Researcher: The target is the archaeal large ribosomal subunit protein uL13: MTEKIIIDAEGGVMGRIAAFAAKQALFGKEVVIVNCEHAAITGSPRRIIEGYQQKRGRGGTAQRGPYFPKSPERVMKRTVRGMLSHTQFRGRAAFKRVICYDAVPAEYQASKKTSMKREIKTKSINLARLSREL

The starting antibody Fv, numbered sequentially along each chain, is: VH: EVHLLESGGNLVQPGGSLRLSCAASGFTISNAGMSWVRQAPGKGLEWVSGVDSLFGIIDYADAVKGRFTITRDNSKNTLYLQMNSLRAEDTAIYYCAKGPPFLEGAAFESWGQGTLVTVSS VL: DIQMTQSPSSLSASVGDRVTITCQASQDIIFFLAWYQQKPGKAPELRIYDATTLHTGVPSRFSGSGSGTDFTFTISSLQPEDIATYYCQQYWDTLTTFGPGTKVDIK

Computed backbone of the complex, before any changes:
């Protein structure tokens, strides 16, 4: 239960990073995700930006359910939440074990990190750019 | 209980058009990743198209890009596949499949029974 | 594209036998692999996801193992109702792909 894993999100696909993090947290590990601002969403940047803008600004005051965050670490953490059952204790406990950072905090600069970097052959946008366009 | 019910499969001539429907119950379609997966007679499974719920991203397999259009109608809780310029190689059972709400590439936890599309002259 | 292969393409075994099917990915997919059972004339059904996790309601005789590029699906004691074709699926890439299938029959 005291095992910790540090995931470097740079160059990786956000949904895959979040799924990996959720699985590690369900095994009882503490999970730290760094460089969330450099994680990618695959697809047309324009369509992704417009789609997320619509979710955040739909009707202004007609927001249904959870707030759609802007910052990269909160977008990543929300994606992890979507992969865990928050109606069960194990899912809620696993979610609490996940901590996300936009960049690399000083305390993790020298730490060994697990990379999920991959060659992305299609159009993509990183979370830093998504955040700027919102 | 999650249920997916496909309809609209038919016999059509090459070059023809067909629209498949997938009626969903037991969940809200806008909260799930939804896909069409097909299986030619005696062959394996091939992903055709999908849409995620988080960012509204739509994608298509290369073999159908430009000919097929996936849409969903949240008010009817229904997924559609508009198929144009049909070819013999599009002959297959078409399944509707449900996954988690993020980008495509999750496991398909629920499947419909399929609807048969036959393209022949 | 990530290409998936399966071995063997078909097998016959007796009731009670241990059955092992393998799946290989053309590149590292970590654990983003699922196994499906498709009985004749039926839709596929999810059995294993994330390489090793049993889907809800799946009998404990089914198991999955492996990571990276090499994955294994095991039926510890084959039952008559396990006659089916089994498919692996990678979902590491947004363009998800399936293995060609392994047909399992009873002798």
């Amino acid at each position: 239960m005291t095992e910790k894993i540090i995931i470097d999100a740079e160059g990786g696909v956000m949904g895959r990073i979040a799924a990996f993090a959720a699985k590690q947290a369900l095994f009882g590990k503490e999970v730290v995700i760094v460089n969330c601002e450099h994680a990618a969403i695959t697809g047309s940047p324009r369509r992704i930006i417009e789609g997320y803008q619509q979710k955040r600004g739909r009707g202004g005051t007609a927001q249904r359910g959870p707030y759609f965050p802007k910052s990269p670490e909160r977008v990543m953490k929300r994606t992890v939440r979507g992969m865990l059952s928050h109606t069960q204790f194990r899912g809620r406990a696993a979610f609490k074990r996940v901590i996300c950072y936009d960049a690399v905090p000083a305390e993790y600069q020298a730490s060994k990190k697990t990379s999920m970097k991959r060659e992305i052959k299609t159009k993509s946008i990183n979370l830093a750019r998504l955040s700027r366009e919102l | 209980e999650v249920h997916l019910l496909e309809s609209g499969g038919n016999l059509v001539q090459p070059g023809g058009s067909l629209r498949l429907s997938c009626a969903a119950s037991g969940f809200t379609i806008s909260n799930a990743g939804m896909s069409w997966v097909r299986q030619a007679p005696g062959k394996g499974l091939e992903w055709v198209s999908g849409v995620d719920s988080l960012f509204g991203i739509i994608d298509y397999a290369d073999a159908v890009k430009g000919r097929f259009t996936i849409t969903r109608d949240n008010s009817k809780n229904t997924l559609y596949l508009q198929m144009n310029s049909l070819r013999a190689e599009d002959t297959a059972i078409y399944y509707c499949a449900k996954g988690p709400p993020f980008l495509e590439g999750a496991a398909f936890e629920s499947w419909g029974q399929g609807t048969l599309v036959t393209v022949s002259s | 594209d990530i290409q998936m292969t399966q071995s063997p393409s078909s097998l016959s075994a007796s009731v009670g036998d241990r059955v092992t099917i393998t799946c290989q990915a053309s590149q590292d997919i970590i654990f983003f692999l699922a196994w499906y059972q498709q009985k004749p004339g039926k839709a596929p059904e999810l059995r294993i996801y994330d390489a090793t996790t049993l889907h809800t309601g799946v009998p404990s005789r089914f198991s999955g193992s492996g990571s990276g590029t090499d994955f294994t699906f095991t039926i510890s004691s084959l039952q008559p109702e396990d006659i089916a074709t089994y498919y692996c699926q990678q979902y590491w890439d947004t363009l998800t792909t399936f293995g060609p299938g392994t047909k399992v029959d009873i002798k």

Modeller: All structures and binding effects here are computed, and none is measured.

Researcher: The first step is heavy G105D + light F31W, in CDR-H3 and CDR-L1. The starting design has no reliable placement on the target, so neither old residue has known partners. How well does this variant bind?

Modeller: Probably less well than before. Its placement is also uncertain, so no contacts explain the decline. The starting design remains the parent.

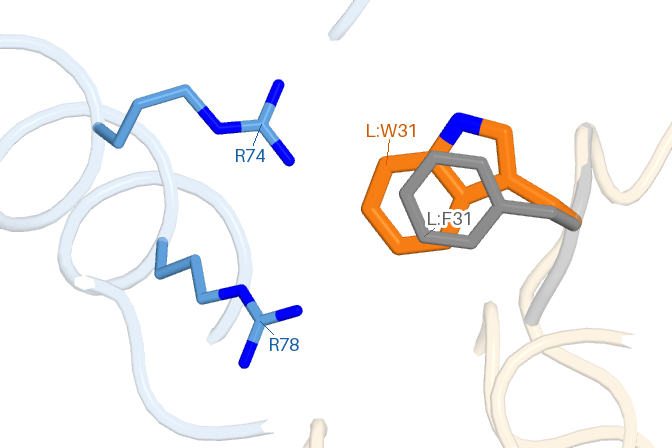
Light F31W near target Arg74 and Arg78, with the old binder laid onto the new pose, the old side chain gray, the new one orange and target residues blue. Throughout, dashed lines are the polar contacts of just the one model drawn; some don't hold up in repeat predictions, and the text doesn't count them.

Researcher: Could heavy I57T boost binding? Ile57, in CDR-H2, likewise has no dependable contacts.

Modeller: Yes, it likely does, and this becomes the parent. Heavy Thr57 hydrogen-bonds to the backbone of target Thr42, in a strand. Threonine keeps isoleucine's branched shape but adds a hydroxyl, which may help anchor the loop.

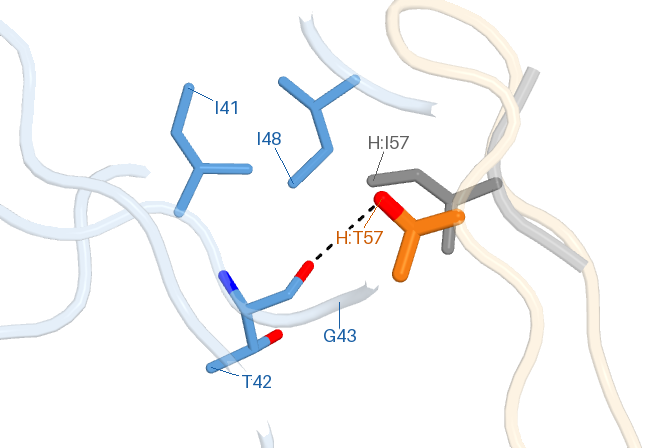
Heavy I57T beside target Ile41, Thr42, Gly43 and Ile48.

Researcher: Heavy Asp59, also in CDR-H2, only grazes target Thr122. Does D59L show enhanced affinity over the parent?

Modeller: No, predicted affinity is greatly diminished, and the binder no longer docks convincingly. So faint a contact doesn't explain that. Aspartate may support the loop's shape or suit this lysine- and arginine-rich target, but the parent keeps it either way.

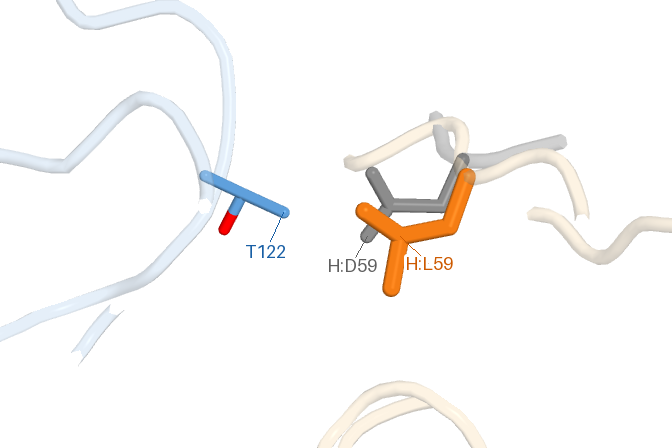
Heavy D59L with target Thr122.

Researcher: In CDR-L1, light Ile30 rests against target Phe20, and light Phe31 against Phe20 and Lys23. True or false: I30Y + F31M would outperform the parent.

Modeller: True, by prediction, and both replacements carry forward. Tyr30 keeps Phe20, reaches target Met116 and hydrogen-bonds to the backbone of Ser115. Met31 adds target Ala19 to the old partners. Light Thr52 and Thr53 gain hydrogen bonds to Lys23, and heavy Glu104 meets target Arg16, while heavy Phe55 leaves target Met14. Tyrosine seems to bridge helix and loop, and flexible methionine may fit the helix better, though their contributions can't be separated.

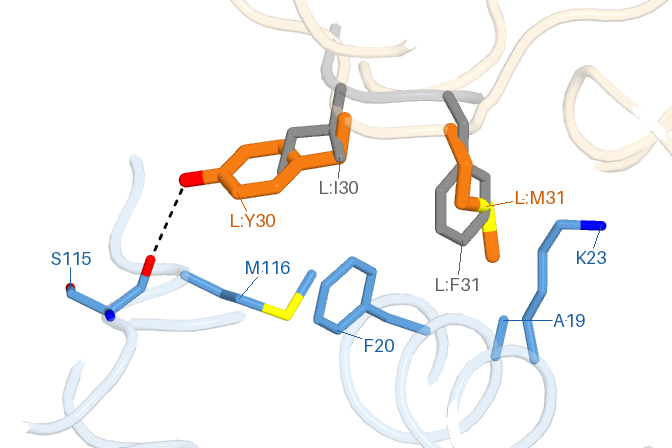
Light I30Y + F31M against target Ala19, Phe20, Lys23, Ser115 and Met116.

Researcher: Light Tyr91, in CDR-L3, hydrogen-bonds through its backbone to target Arg16. What would you expect Y91W to do to binding strength?

Modeller: Probably nothing, so the parent stays. Trp91 keeps that bond and lies against Arg16, and heavy Phe55 regains target Met14. However, heavy Glu104 loses its packing with Arg16 and a hydrogen bond to target Thr42. The gains and losses may cancel.

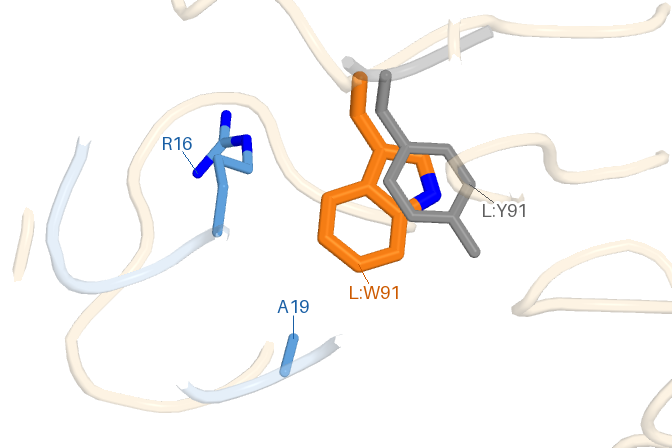
Light Y91W beside target Arg16 and Ala19.

Researcher: Heavy Thr57 now bonds to the target's Thr42 backbone and touches Gly43. After the reversal T57I, how well does the binder bind?

Modeller: Probably less well, so threonine stays. Ile57 meets target Ile48 but cannot make the hydrogen bond. Heavy Ser53, Leu54 and Phe55 pick up target Lys55, Phe68 and Leu130 respectively, while heavy Glu104 loses its packing with Arg16 and light Tyr30 loses Met116. That suggests the binder shifts without the hydroxyl to hold it.

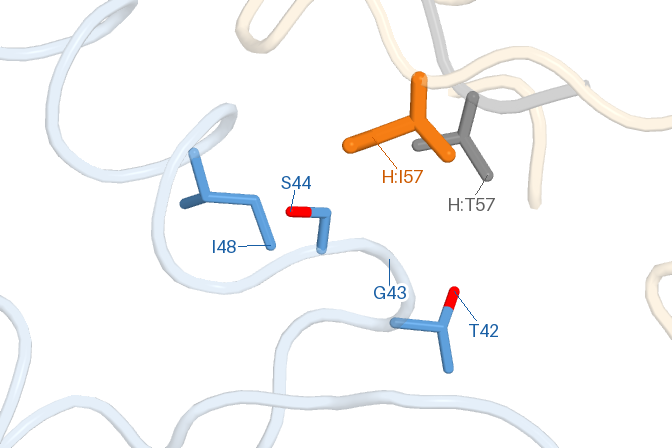
Heavy T57I near target Thr42, Gly43, Ser44 and Ile48.

Researcher: Heavy Phe55, in CDR-H2, nestles among target Ile41, Ile48, Gly51 and Tyr52, and light Tyr91 has its backbone bond to Arg16. Could heavy F55W + light Y91K boost binding?

Modeller: No, it likely reduces binding sharply, leaving no trustworthy pose. Tryptophan may be too large for that hydrophobic patch, or lysine may be repelled by Arg16. Neither is carried forward.

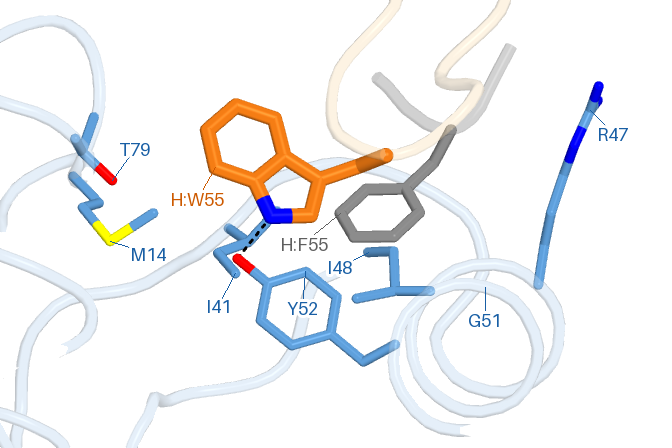
Heavy F55W among target Met14, Ile41, Ile48, Gly51 and Tyr52.

Researcher: Besides light Tyr91 at target Arg16, CDR-L3 has Thr94, which just brushes Arg16 and Arg118. Does light Y91L + T94V show enhanced affinity?

Modeller: No, computed affinity falls steeply and the placement becomes uncertain, so the parent stands. Both replacements remove a hydroxyl, and purely hydrophobic side chains may be poor neighbours for these charged arginines.

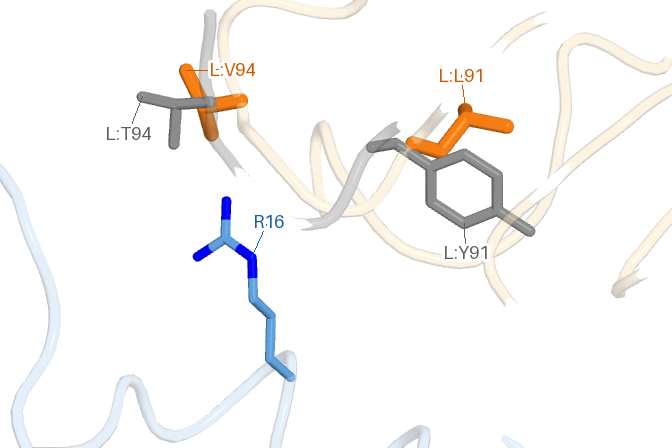
Light Y91L + T94V with target Arg16.

Researcher: Light Trp92 lies against target Arg16, Met116 and Arg118, and its backbone hydrogen-bonds to both arginines. True or false: W92M would outperform the parent.

Modeller: False, it is predicted to underperform, so tryptophan stays. Met92 touches only Arg118, and the backbone bonds disappear. Light Thr53 also loses its bond to target Lys23, although heavy Phe55 regains Met14. The broad, rigid ring probably both covers the arginines and positions its own backbone.

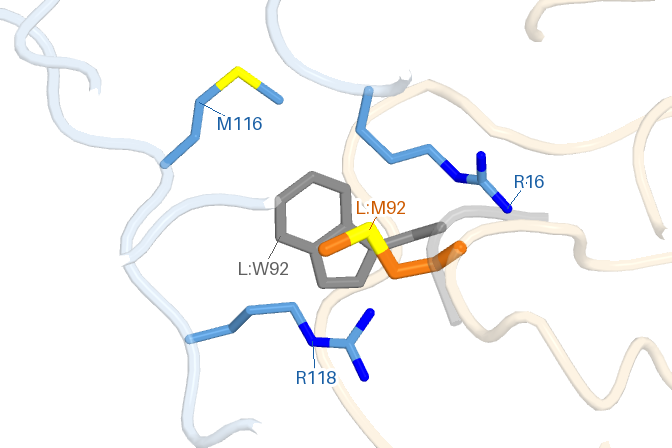
Light W92M against target Arg16, Met116 and Arg118.

Researcher: Heavy Phe55 sits in the target's Ile41, Ile48, Gly51 and Tyr52 patch, while heavy Gly105 hardly reaches Arg16. What should heavy F55L + G105Y do to binding?

Modeller: Probably weaken it greatly, so the parent is unchanged. Leu55 keeps the patch except for Gly51. Tyr105 reaches target Ala19, but light Tyr30 loses Met116. Leucine may underfill the patch, or tyrosine may crowd the helix and displace the light chain.

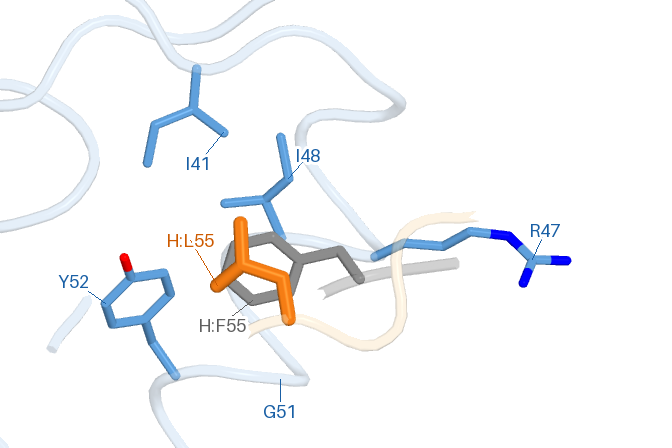
Heavy F55L among target Ile41, Arg47, Ile48, Gly51 and Tyr52.

Researcher: Next is heavy G105Y + light F32W. Gly105 skims target Arg16, and Phe32, in CDR-L1, presses on Arg16 and Ala19. How well does this bind?

Modeller: Probably far less well, with no settled pose, and the parent stays. Both replacements add bulk against the same helix, so crowding is plausible. Tyr105 now features in two large declines, though never alone.

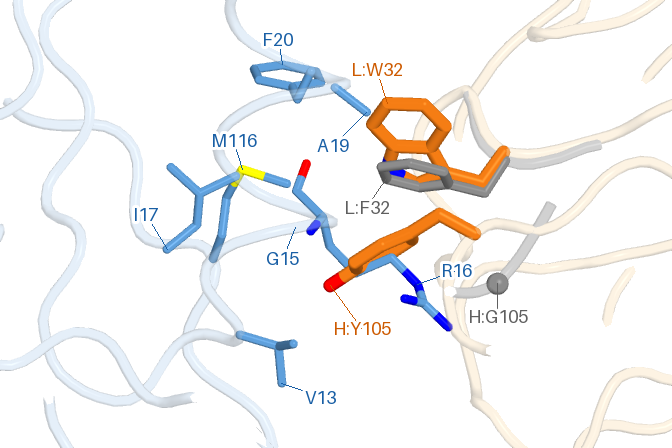
Heavy G105Y + light F32W, laid onto the parent's pose, near target Gly15, Arg16, Ala19 and Phe20.

Researcher: Light Asp93 forms a salt bridge with target Arg118, and light Tyr91 bonds to Arg16 by its backbone. Could Y91E + D93G boost binding?

Modeller: No, it likely reduces binding greatly, and no dependable pose remains. The pair preserves net charge, but glycine removes the salt bridge and may loosen the loop, while glutamate may be badly placed to compensate. The parent keeps both residues.

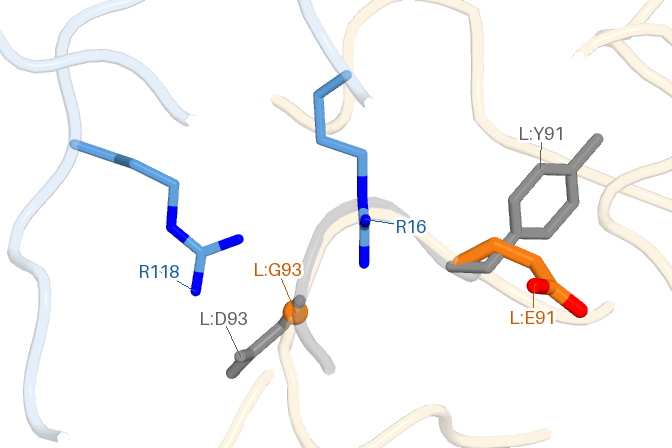
Light Y91E + D93G, laid onto the parent's pose, with target Arg16 and Arg118.

Researcher: Heavy Phe102, in CDR-H3, contacts target Met83, and light Met31 covers Ala19, Phe20 and Lys23. Does heavy F102P + light M31F show enhanced affinity?

Modeller: No, predicted affinity is diminished, so the parent holds. Pro102 has no lasting partner, and Phe31 misses Ala19. Heavy Glu104 loses its packing with Arg16, light Tyr30 loses Met116, and light Thr52 loses its bond to Lys23. Phenylalanine may seat CDR-L1 less well, or proline may constrain CDR-H3 awkwardly.

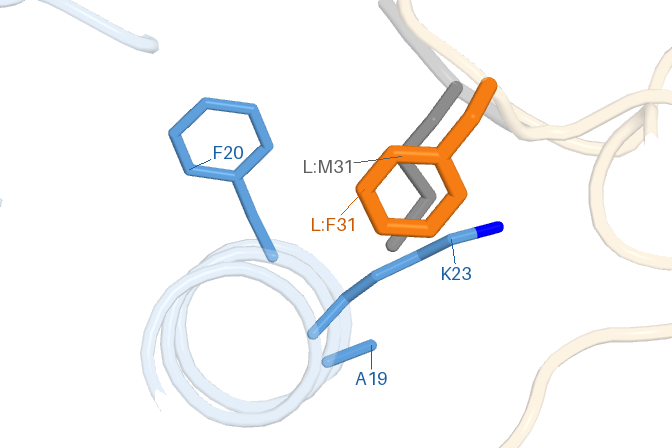
Light M31F against target Ala19, Phe20 and Lys23.

Researcher: Light Tyr30 engages target Phe20, Ser115 and Met116, and light Phe32 touches Arg16 and Ala19. True or false: Y30T + F32Y would outperform the parent.

Modeller: False, it is expected to underperform by a wide margin, and its docking is unreliable. Threonine is probably too short to span helix and loop, and the added hydroxyl at 32 may lack room. Both are dropped.

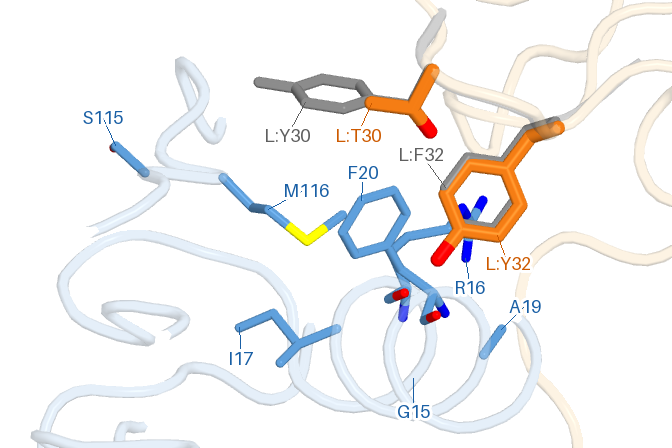
Light Y30T + F32Y, laid onto the parent's pose, near target Arg16, Ala19, Phe20, Ser115 and Met116.

Researcher: What would you expect from heavy G105S + light Y91S? Both old residues face target Arg16, Gly105 faintly and Tyr91 through its backbone bond.

Modeller: Probably no change in binding, so the parent stays. Ser105 still only skims Arg16, and Ser91 keeps the bond. Position 105 apparently accepts a small side chain, and 91 needs no ring. Lysine, leucine and glutamate at 91 each came with another replacement, so their own effects remain unclear.

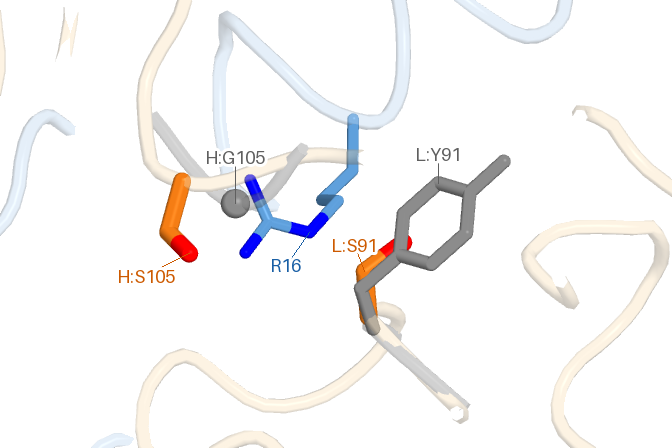
Heavy G105S + light Y91S beside target Arg16.

Researcher: Heavy Phe102 rests on target Met83, and light Thr94 sits at the fringe of Arg16 and Arg118. After heavy F102G + light T94D, how well does the binder bind?

Modeller: Probably far better, and both replacements carry forward. Asp94 forms salt bridges with both arginines and hydrogen-bonds to target Thr42. Gly102 has no steady contact, but heavy Glu104 takes over Met83, giving up Arg16 and Thr42, and the backbone of heavy Leu103 bonds to Arg16. The carboxylate plausibly satisfies both positive charges while glycine lets CDR-H3 rearrange, though neither replacement is seen alone.

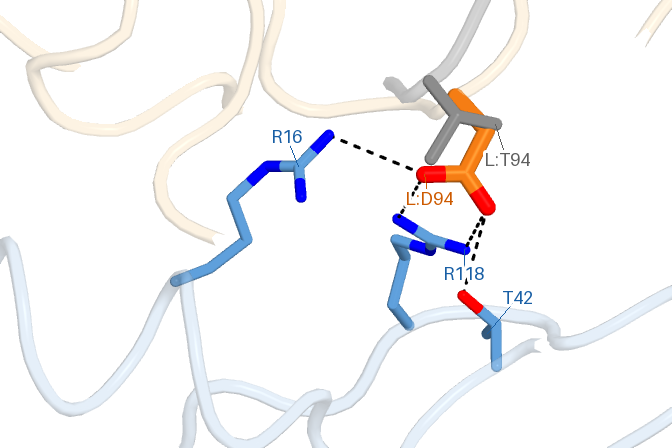
Light T94D with target Arg16, Thr42 and Arg118.

Researcher: Which design is best overall?

Modeller: The one with heavy I57T + F102G and light I30Y + F31M + T94D. It has a confidently modelled interface and is predicted to bind far better than the start: VH: EVHLLESGGNLVQPGGSLRLSCAASGFTISNAGMSWVRQAPGKGLEWVSGVDSLFGTIDYADAVKGRFTITRDNSKNTLYLQMNSLRAEDTAIYYCAKGPPGLEGAAFESWGQGTLVTVSS VL: DIQMTQSPSSLSASVGDRVTITCQASQDIYMFLAWYQQKPGKAPELRIYDATTLHTGVPSRFSGSGSGTDFTFTISSLQPEDIATYYCQQYWDDLTTFGPGTKVDIK

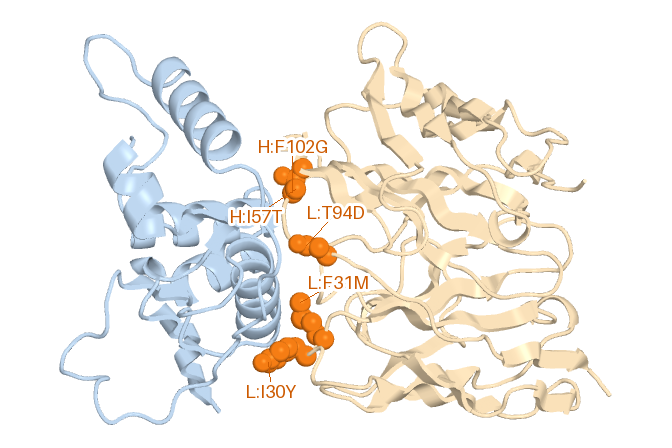
The final complex, with the target pale blue, the binder pale orange and side chains that differ from the start as orange spheres.

Researcher: What does this target want from a binder?

Modeller: The predictions favor surrounding target Arg16 and Arg118 with aspartates at light 93 and 94, tryptophan at light 92, and backbone hydrogen bonds from light 91, light 92 and heavy 103. Light 91 tolerates tyrosine, tryptophan or serine.

Along the target's Ala19, Phe20 and Lys23, they favor close packing by light Tyr30, Met31 and Phe32, with Tyr30 extending to Ser115 and Met116, and light Asp50, Thr52 and Thr53 bonding to Lys23. On the heavy chain, they favor Phe55 in the Ile41, Ile48 and Tyr52 patch, threonine at 57, aspartate at 59 and a small residue at 105. Glycine suits heavy 102, at least alongside light Asp94.

The clearest replacements to avoid are isoleucine at heavy 57, leucine at heavy 59 and methionine at light 92. On evidence from paired replacements only, the predictions also disfavor resizing heavy Phe55, enlarging light Phe32, shortening light Tyr30, adding bulk at heavy 105, and removing charge or polarity beside the arginines.